# A nanobody against TusC

The target was the bacterial sulfurtransferase complex subunit TusC.

Target sequence: MAKKVAIVVSKAPYGSAIMGEAFRAAMGLPSVGLETNVVLEGDAVFALLKNQKPKEALDFGSLHDAWLQFEDYGFSLYVHKPSVEARGLTCEQLSHCQTLDDAEFKKMLRDMDAILRF

Starting nanobody, numbered sequentially along the chain: QVQLQESGGGLVQAGDSLRLSCAASGRTYLIKIIGWFRQAPGKEREFVAGIRWTATKTHYADFVKGRFTISRDNVKNTVYLQMNSLKPEDTAVYYCAASTTSSRSYEPEEFDYWGQGTQVTVSS

The predicted pose of the binder on its target:
């Protein structure tokens, strides 16, 4: 009877340490027995963009690779579908694209024992 | 919550192939793992094959090795079991099941939702 936790990440992968803090939480919570579900919404969806130009965005690439290890760390990873669409992105442009529409997202959050927002 | 519907079962000859489908509906975001199980008359339900909902990892029971392939169509919320080189001992009711935890256990007790089953009969 594991507690269920959602981690909702809204901030872009660059310009602050916020997404790194979210990833550390996502990495650590499964090890203490929490069923952990991460949802990237808003500008956070950019963390999953495939194969970006490697100009001054090296830090952004490291979070991309980190998020893709989600199965090995034992958490689930989702993207908010309206956020992806609002930014002109398609699932084919993302390295991982398991989507939630608004109704699914709302229902998921209702099922959680706790919600952490970043 | 989650509804699962199997299809594709039937009567075939030994050596034939058959493709089972498991269509998931409802709150499919809850699904972490889909498994195929089977149960022959008078026997316990046994694991056949499993796949993470992300389609990134698969697992097979030892008796299946090389003959069956599990796969998922991410767009259609459908999981397939391609069964090749069928033998009479593969005769059973095949069930699709979904787990809502990220656990890698394939014990039947770890699966929260079950389909009704589809009969596969392999004659010699």
């Amino acid at each position: 009877m594991a507690k269920k936790v959602a981690i909702v990440v809204s901030k872009a992968p660059y310009g602050s340490a916020i997404m790194g803090e979210a990833f550390r939480a996502a990495m650590g919570l499964p090890s203490v027995g929490l069923e952990t579900n991460v949802v990237l919404e808003g500008d956070a969806v950019f963390a999953l963009l495939k194969n970006q130009k490697p100009k001054e965005a090296l830090d952004f690439g490291s979070l991309h690779d980190a998020w893709l290890q989600f199965e090995d760390y034992g958490f689930s990873l989702y993207v908010h579908k309206p956020s992806v669409e609002a930014r002109g992105l398609t699932c084919e442009q993302l390295s991982h694209c398991q989507t939630l529409d608004d109704a699914e997202f709302k229902k998921m959050l209702r099922d959680m024992d706790a919600i952490l927002r970043f | 919550q989650v509804q699962l519907q199997e299809s594709g079962g039937g009567l075939v000859q030994a050596g034939d192939s058959l493709r089972l489908s498991c269509a998931a509906s409802g709150r499919t975001y809850l699904i972490k793992i889909i498994g195929w199980f089977r149960q022959a008359p008078g026997k316990e339900r046994e694991f056949v094959a499993g796949i993470r909902w992300t389609a990134t990892k698969t697992h097979y029971a030892d008796f299946v090795k090389g003959r069956f392939t599990i796969s998922r169509d991410n767009v259609k919320n459908t999981v397939y079991l391609q069964m090749n080189s069928l033998k009479p001992e593969d005769t059973a009711v095949y069930y699709c099941a979904a787990s809502t935890t990220s656990s890698r256990s394939y014990e039947p007790e770890e699966f929260d939702y079950w389909g009704q089953g589809t009969q596969v009969t392999v004659s010699s």

Nothing here was measured at the bench: the structures and all effects on binding are computed predictions.

## The CDR2 and CDR3 loops

We began with valine in place of Thr54, in CDR2, and predicted affinity barely moved. Threonine had packed against the target's Phe70 and His96 and hydrogen-bonded to its Glu71. Valine, with no hydroxyl, gave up that bond and lay against Phe70, Leu77, Tyr78 and Gln98. Nonpolar packing may have offset the polar loss. The starting design remained our template, the best design so far.

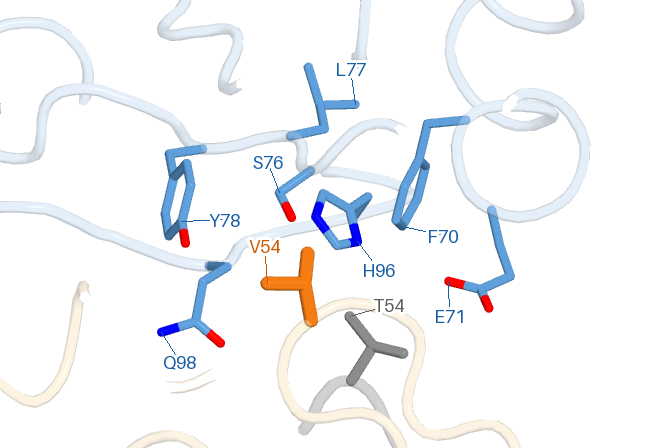
Valine in place of Thr54 near target Phe70, Glu71 and Tyr78, with the old side chain gray, the new one orange and target residues blue. In every panel, a dashed line is a polar contact in that particular model; the text counts only contacts that most of the models share.

Glycine in place of Ser102, in CDR3, was predicted to weaken binding. Serine had hydrogen-bonded to the target's Glu35 through backbone and side chain. Glycine removes the hydroxyl and loosens the loop, but this candidate could not be placed reliably, so that explanation was only an inference.

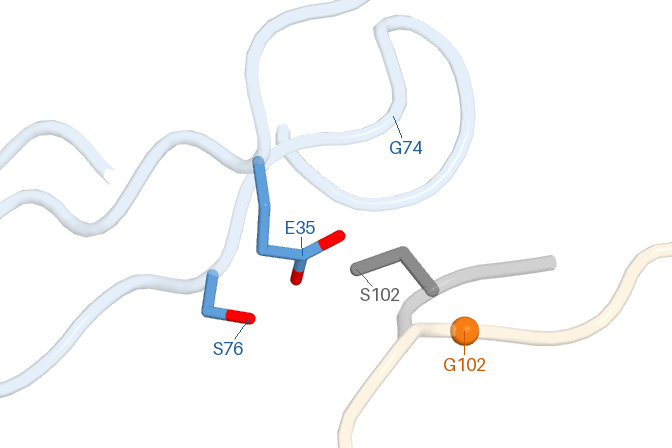
Glycine in place of Ser102, laid onto the template's pose, near target Glu35 and Ser76.

Next door, with tyrosine in place of Thr101, predicted affinity rose sharply. Threonine had only grazed the target's Glu35. Tyrosine reached across Ala2, Lys4 and Glu35 and hydrogen-bonded to the backbone of Ala2, while the binder's Thr100 gained a bond to Lys4. Covering this patch apparently outweighed losses elsewhere, including the salt bridge from binder Arg52 to target Glu71. This candidate became the template.

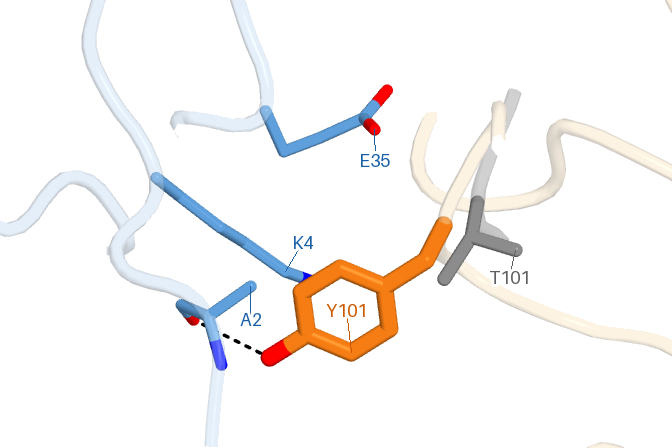
Tyrosine in place of Thr101, with target Ala2, Lys4 and Glu35.

Back in CDR2, tyrosine in place of Thr54 was predicted to be deleterious. In this template, threonine rested against the target's Gln98, and the ring added packing on its Tyr78. The contacts alone did not explain the drop, though the site may have been too tight for a ring.

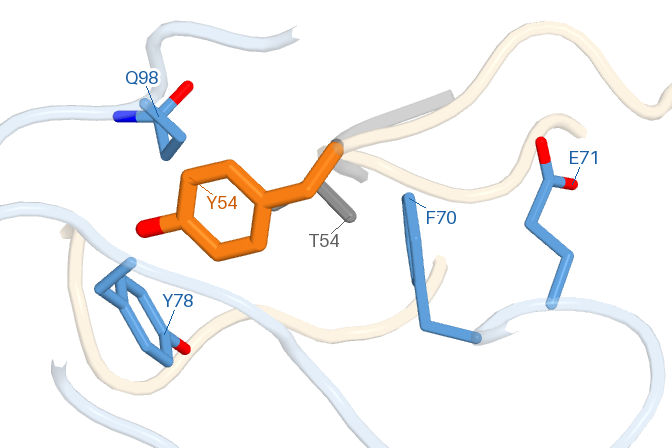
Tyrosine in place of Thr54, with target Phe70, Tyr78 and Gln98.

Glutamate in place of Thr100, in CDR3, was predicted to be neutral. A hydrogen bond to the target's Lys4 became a salt bridge. Charged groups pay to shed their water, which may be why the pairing brought no advantage. We kept threonine.

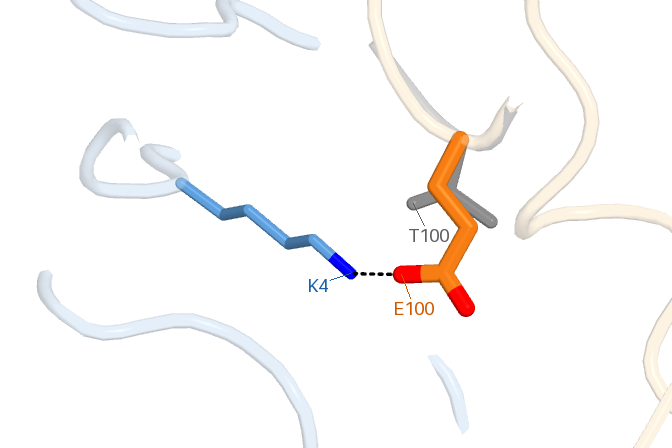
Glutamate in place of Thr100, with target Lys4.

Predicted affinity fell with histidine in place of Ser102. Histidine preserved serine's bonding to the target's Glu35, added a hydrogen bond to Ser76, and packed along Glu35 and the stretch from Gly74 to Ser76. So a richer set of contacts was no guide here. Taken with glycine, the result suggested a need for something small and polar.

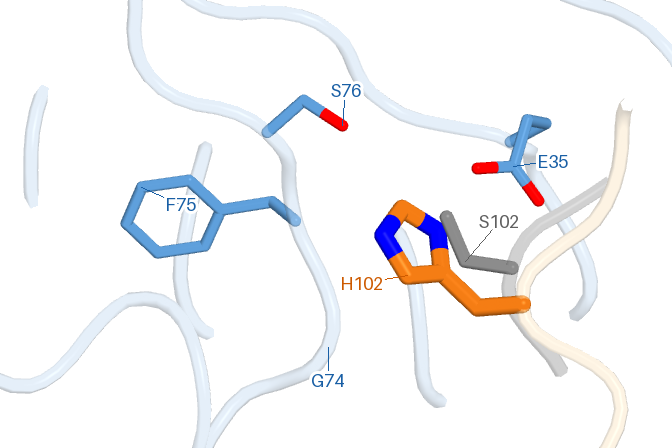
Histidine in place of Ser102, with target Glu35, Gly74, Phe75 and Ser76.

Histidine in place of Thr56, in CDR2, was predicted to strengthen binding. Threonine had hardly reached the target's Glu71, and histidine made no lasting contact at all. But the binder's Arg52 recovered its salt bridge to Glu71, and its Thr54 packed against target Tyr78, so the benefit may have come from repositioning the loop. We carried His56 forward alongside Tyr101.

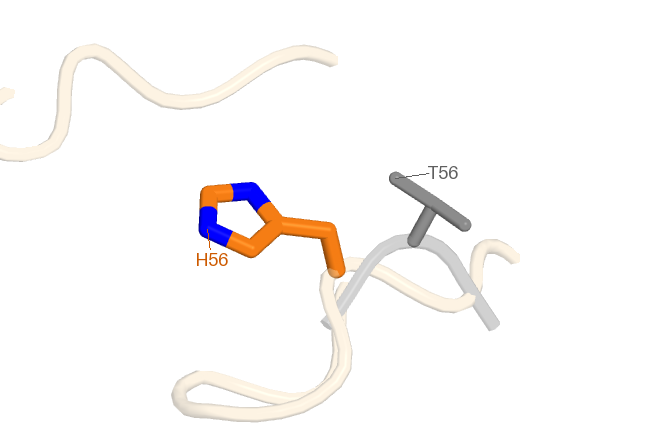
Histidine in place of Thr56, with no target residue near enough to draw.

## CDR1 and the neighboring loops

In CDR1, arginine in place of Lys32 was predicted to weaken binding severely. Lysine had lain against the target's Glu35 and hydrogen-bonded to Asn37 and Tyr78, all on strands. The arginine candidate had no dependable modelled arrangement. The charge was unchanged, so the broader guanidinium group may not have fitted where the compact amine did.

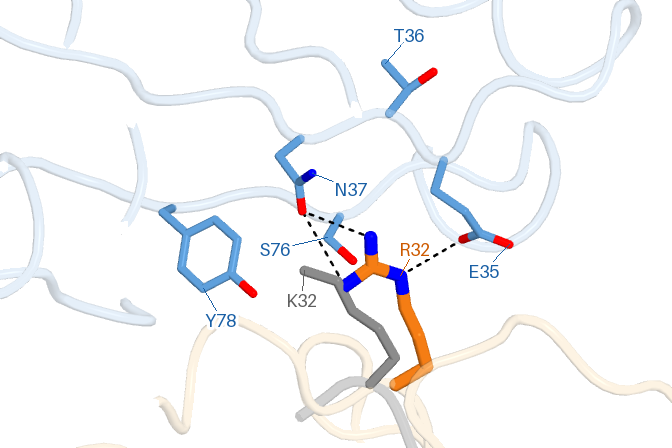
Arginine in place of Lys32, with target Glu35, Asn37 and Tyr78.

Methionine in place of Ala55, in CDR2, lowered predicted affinity. Like alanine, it packed against the target's helical Phe70 and Glu71. However, the binder's Thr54 came away from Phe70, and its Arg104 lost its bonds to Glu71. The longer side chain probably disturbed its neighbors.

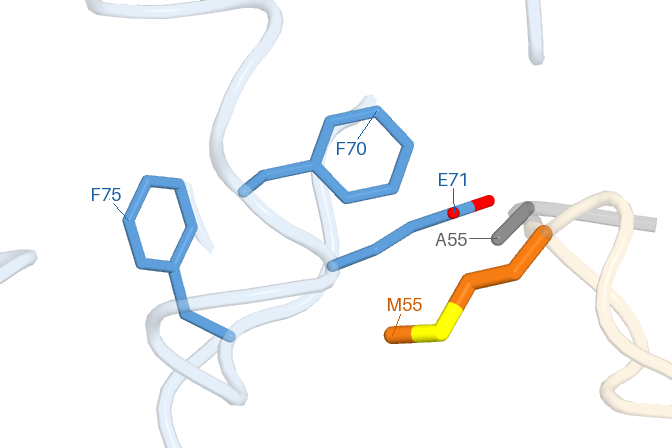
Methionine in place of Ala55, with target Phe70, Glu71 and Phe75.

Methionine in place of Leu30, in CDR1, was predicted to be deleterious. Leucine had packed against the target's Asp111, whereas methionine only brushed it and Lys4. The binder's Thr100 also lost its backbone bond to Lys4. Leucine's branched shape seemed to fill this spot better than a flexible chain.

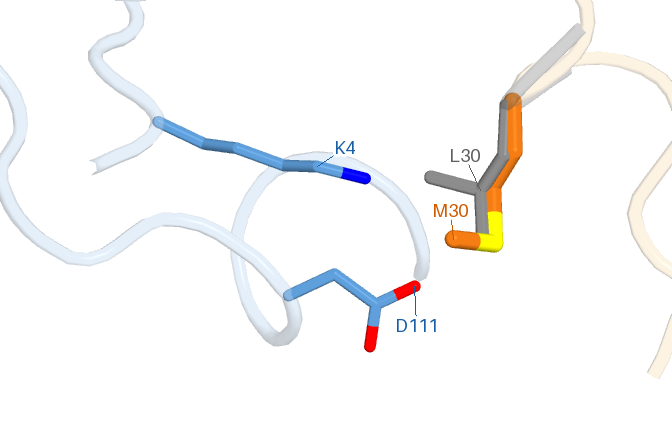
Methionine in place of Leu30, with target Lys4 and Asp111.

With valine in place of Ala55, predicted affinity stayed about level. Valine kept alanine's contact with the target's Phe70 but not with Glu71. Other packing shifted in both directions, with binder Arg27 gaining on target Asp111 and binder Thr54 leaving Phe70. A little extra bulk appeared tolerable, but alanine stayed in the template.

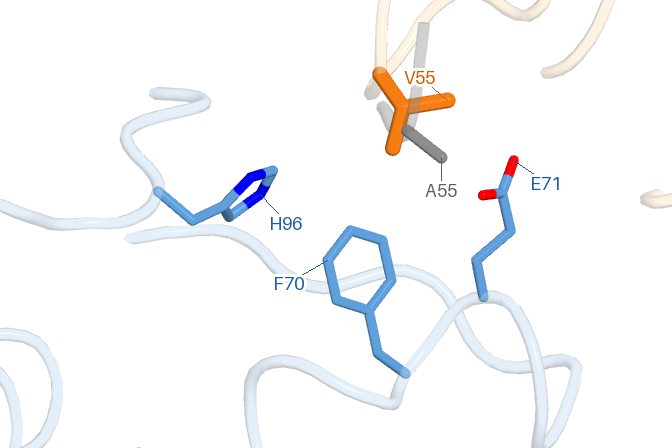
Valine in place of Ala55, with target Phe70, Glu71 and His96.

Tyrosine in place of the binder's Arg104, in CDR3, brought a steep fall in predicted affinity. Arginine had formed a salt bridge with the target's Glu71 and a hydrogen bond to its backbone. Tyrosine scarcely reached that residue, and an uncharged ring presumably made a poor partner for this acidic stretch of helix.

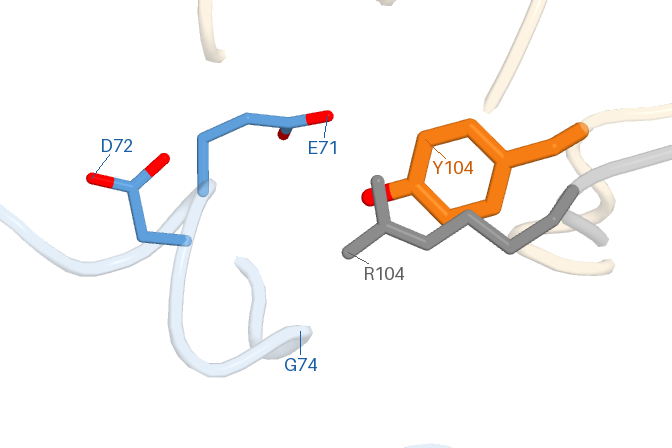
Tyrosine in place of Arg104, with target Glu71, Asp72 and Gly74.

Leucine in place of the binder's Thr100 was predicted to be strongly deleterious. The backbone bond to the target's Lys4 survived, but binder Tyr101 lost its bond to target Ala2, and binder Arg104 let go of Glu71. Gains in the other loops did not compensate. Since glutamate had been tolerated, the position seemed to favor a polar side chain beside the lysine.

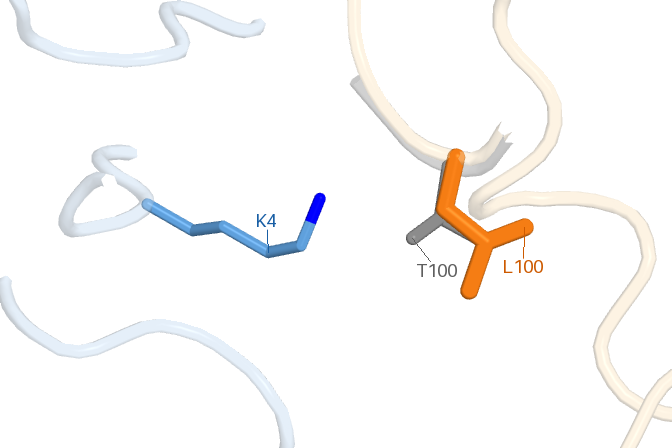
Leucine in place of Thr100, with target Lys4.

## Along the target's strands and flanking helices

We then returned to valine in place of Thr54, and this time it was predicted to strengthen binding greatly. Both side chains packed against the target's Phe70, Tyr78 and Gln98. The binder's Lys57 gained packing on Glu71 and a salt bridge to Asp72, although its Arg104 lost the bridge to Glu71.

Why the different outcome? The template now carried Tyr101 and His56, and its threonine no longer had a hydrogen bond to sacrifice. Exchanging an unpaired hydroxyl for a methyl group plausibly suited the aromatic surroundings. Val54 joined the template.

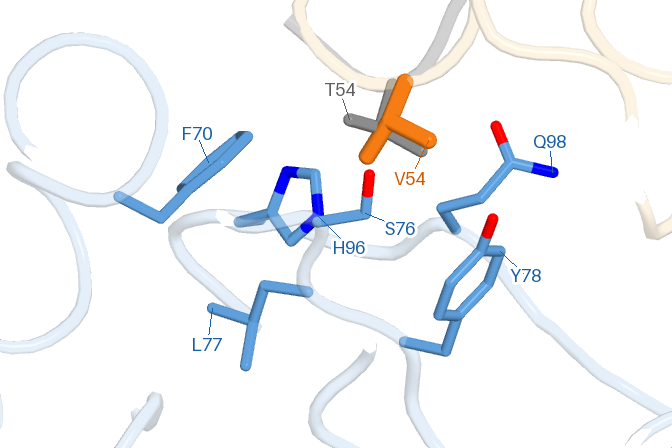
Valine in place of Thr54, with target Phe70, Tyr78 and Gln98.

Predicted affinity dropped heavily with tryptophan in place of Leu30. The indole kept leucine's packing on the target's Asp111, added a hydrogen bond to it, and pressed against Lys4. Yet the binder's Thr100 lost a hydrogen bond to Lys4. Methionine had disturbed that pairing too, suggesting that leucine left it the room it needed.

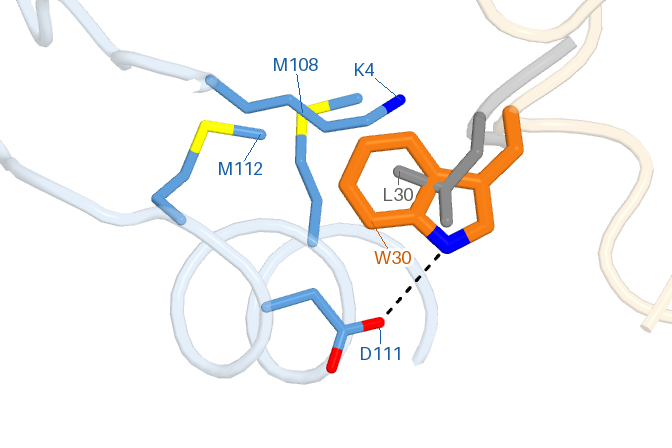
Tryptophan in place of Leu30, with target Lys4, Met108 and Asp111.

Arginine in place of Lys32, tested on this newer template, was again predicted to be highly deleterious. Lysine had still been packing on the target's Glu35 and bonding to Asn37 and Tyr78, and again the candidate could not be positioned with confidence. Positive charge alone was apparently insufficient.

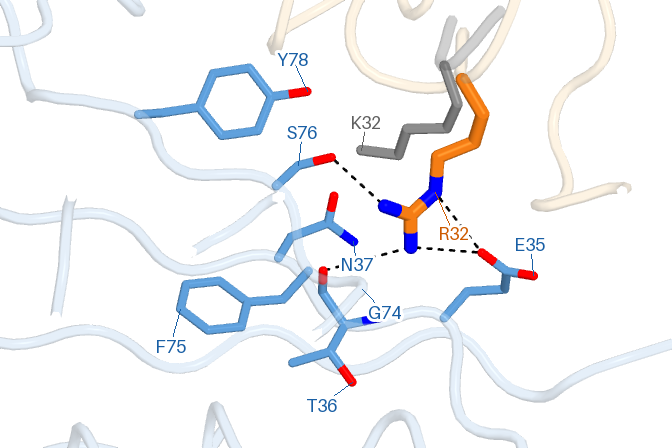
Arginine in place of Lys32, with target Glu35, Asn37, Ser76 and Tyr78.

Histidine in place of Val54 was predicted to weaken binding markedly. It touched the same target residues, Phe70, Tyr78 and Gln98, and added a hydrogen bond to the backbone of Leu77. In CDR1, however, Tyr29 and Leu30 lost contact with the target's Asp111 as Tyr29 found other partners. A ring here may have shifted the whole nanobody, in keeping with tyrosine's earlier result.

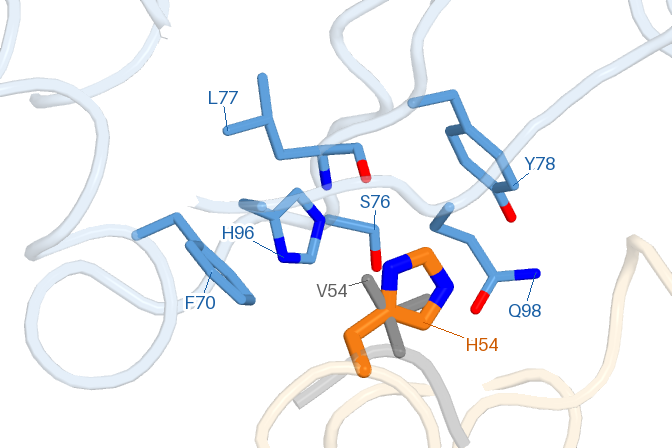
Histidine in place of Val54, with target Phe70, Leu77, Tyr78 and Gln98.

For arginine in place of Tyr101, the predicted loss of affinity was large. Tyrosine had covered the target's Met1, Ala2, Lys4 and Glu35 and bonded to the backbone of Ala2. No trustworthy placement emerged for the arginine candidate. It might have paired with Glu35, but losing the ring and putting positive charge near Lys4 probably counted for more.

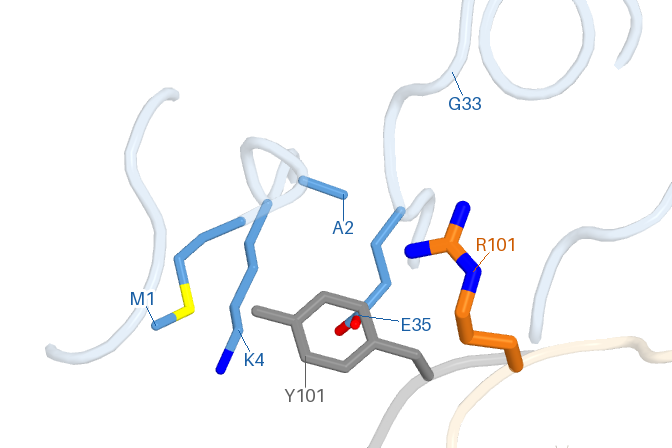
Arginine in place of Tyr101, with target Met1, Ala2, Lys4 and Glu35.

## What TusC asked of a binder

The best design carried Val54, His56 and Tyr101. Its interface was modelled with confidence, and it was predicted to bind far more strongly than the starting nanobody.

Final sequence: QVQLQESGGGLVQAGDSLRLSCAASGRTYLIKIIGWFRQAPGKEREFVAGIRWVAHKTHYADFVKGRFTISRDNVKNTVYLQMNSLKPEDTAVYYCAASTYSSRSYEPEEFDYWGQGTQVTVSS

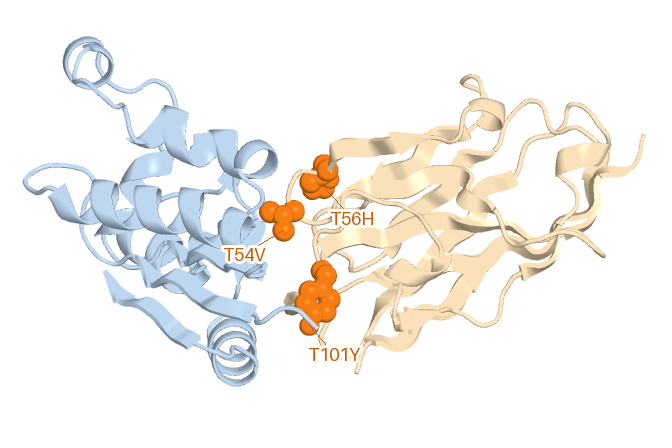
The final complex, with the target pale blue, the binder pale orange and the side chains that differ from the start as orange spheres.

In CDR3, the predictions favored tyrosine at 101 to cover the target's N-terminus and Glu35, flanked by a polar residue at 100 for Lys4 and serine at 102 for Glu35. In CDR1, they favored lysine at 32 for the target's Asn37 and Tyr78, and leucine at 30 against Asp111, which the binder's untested Arg27 and Tyr29 also engaged.

In CDR2, they favored compact, nonpolar side chains at 54 and 55 against the target's Phe70, with valine paying off only in the later template and histidine at 56 apparently helping indirectly. The target's acidic Glu71 and Asp72 paired with the binder's Arg52 and Lys57. Arginine was also preferred to tyrosine at binder position 104, although its salt bridge did not persist.

The changes to avoid, by these predictions, were rings at 54, methionine at 30 or 55, tryptophan at 30, arginine at 32 or 101, leucine at 100, and glycine or histidine at 102. Extra contacts from a bigger side chain were often no help, particularly when other contacts were lost in exchange.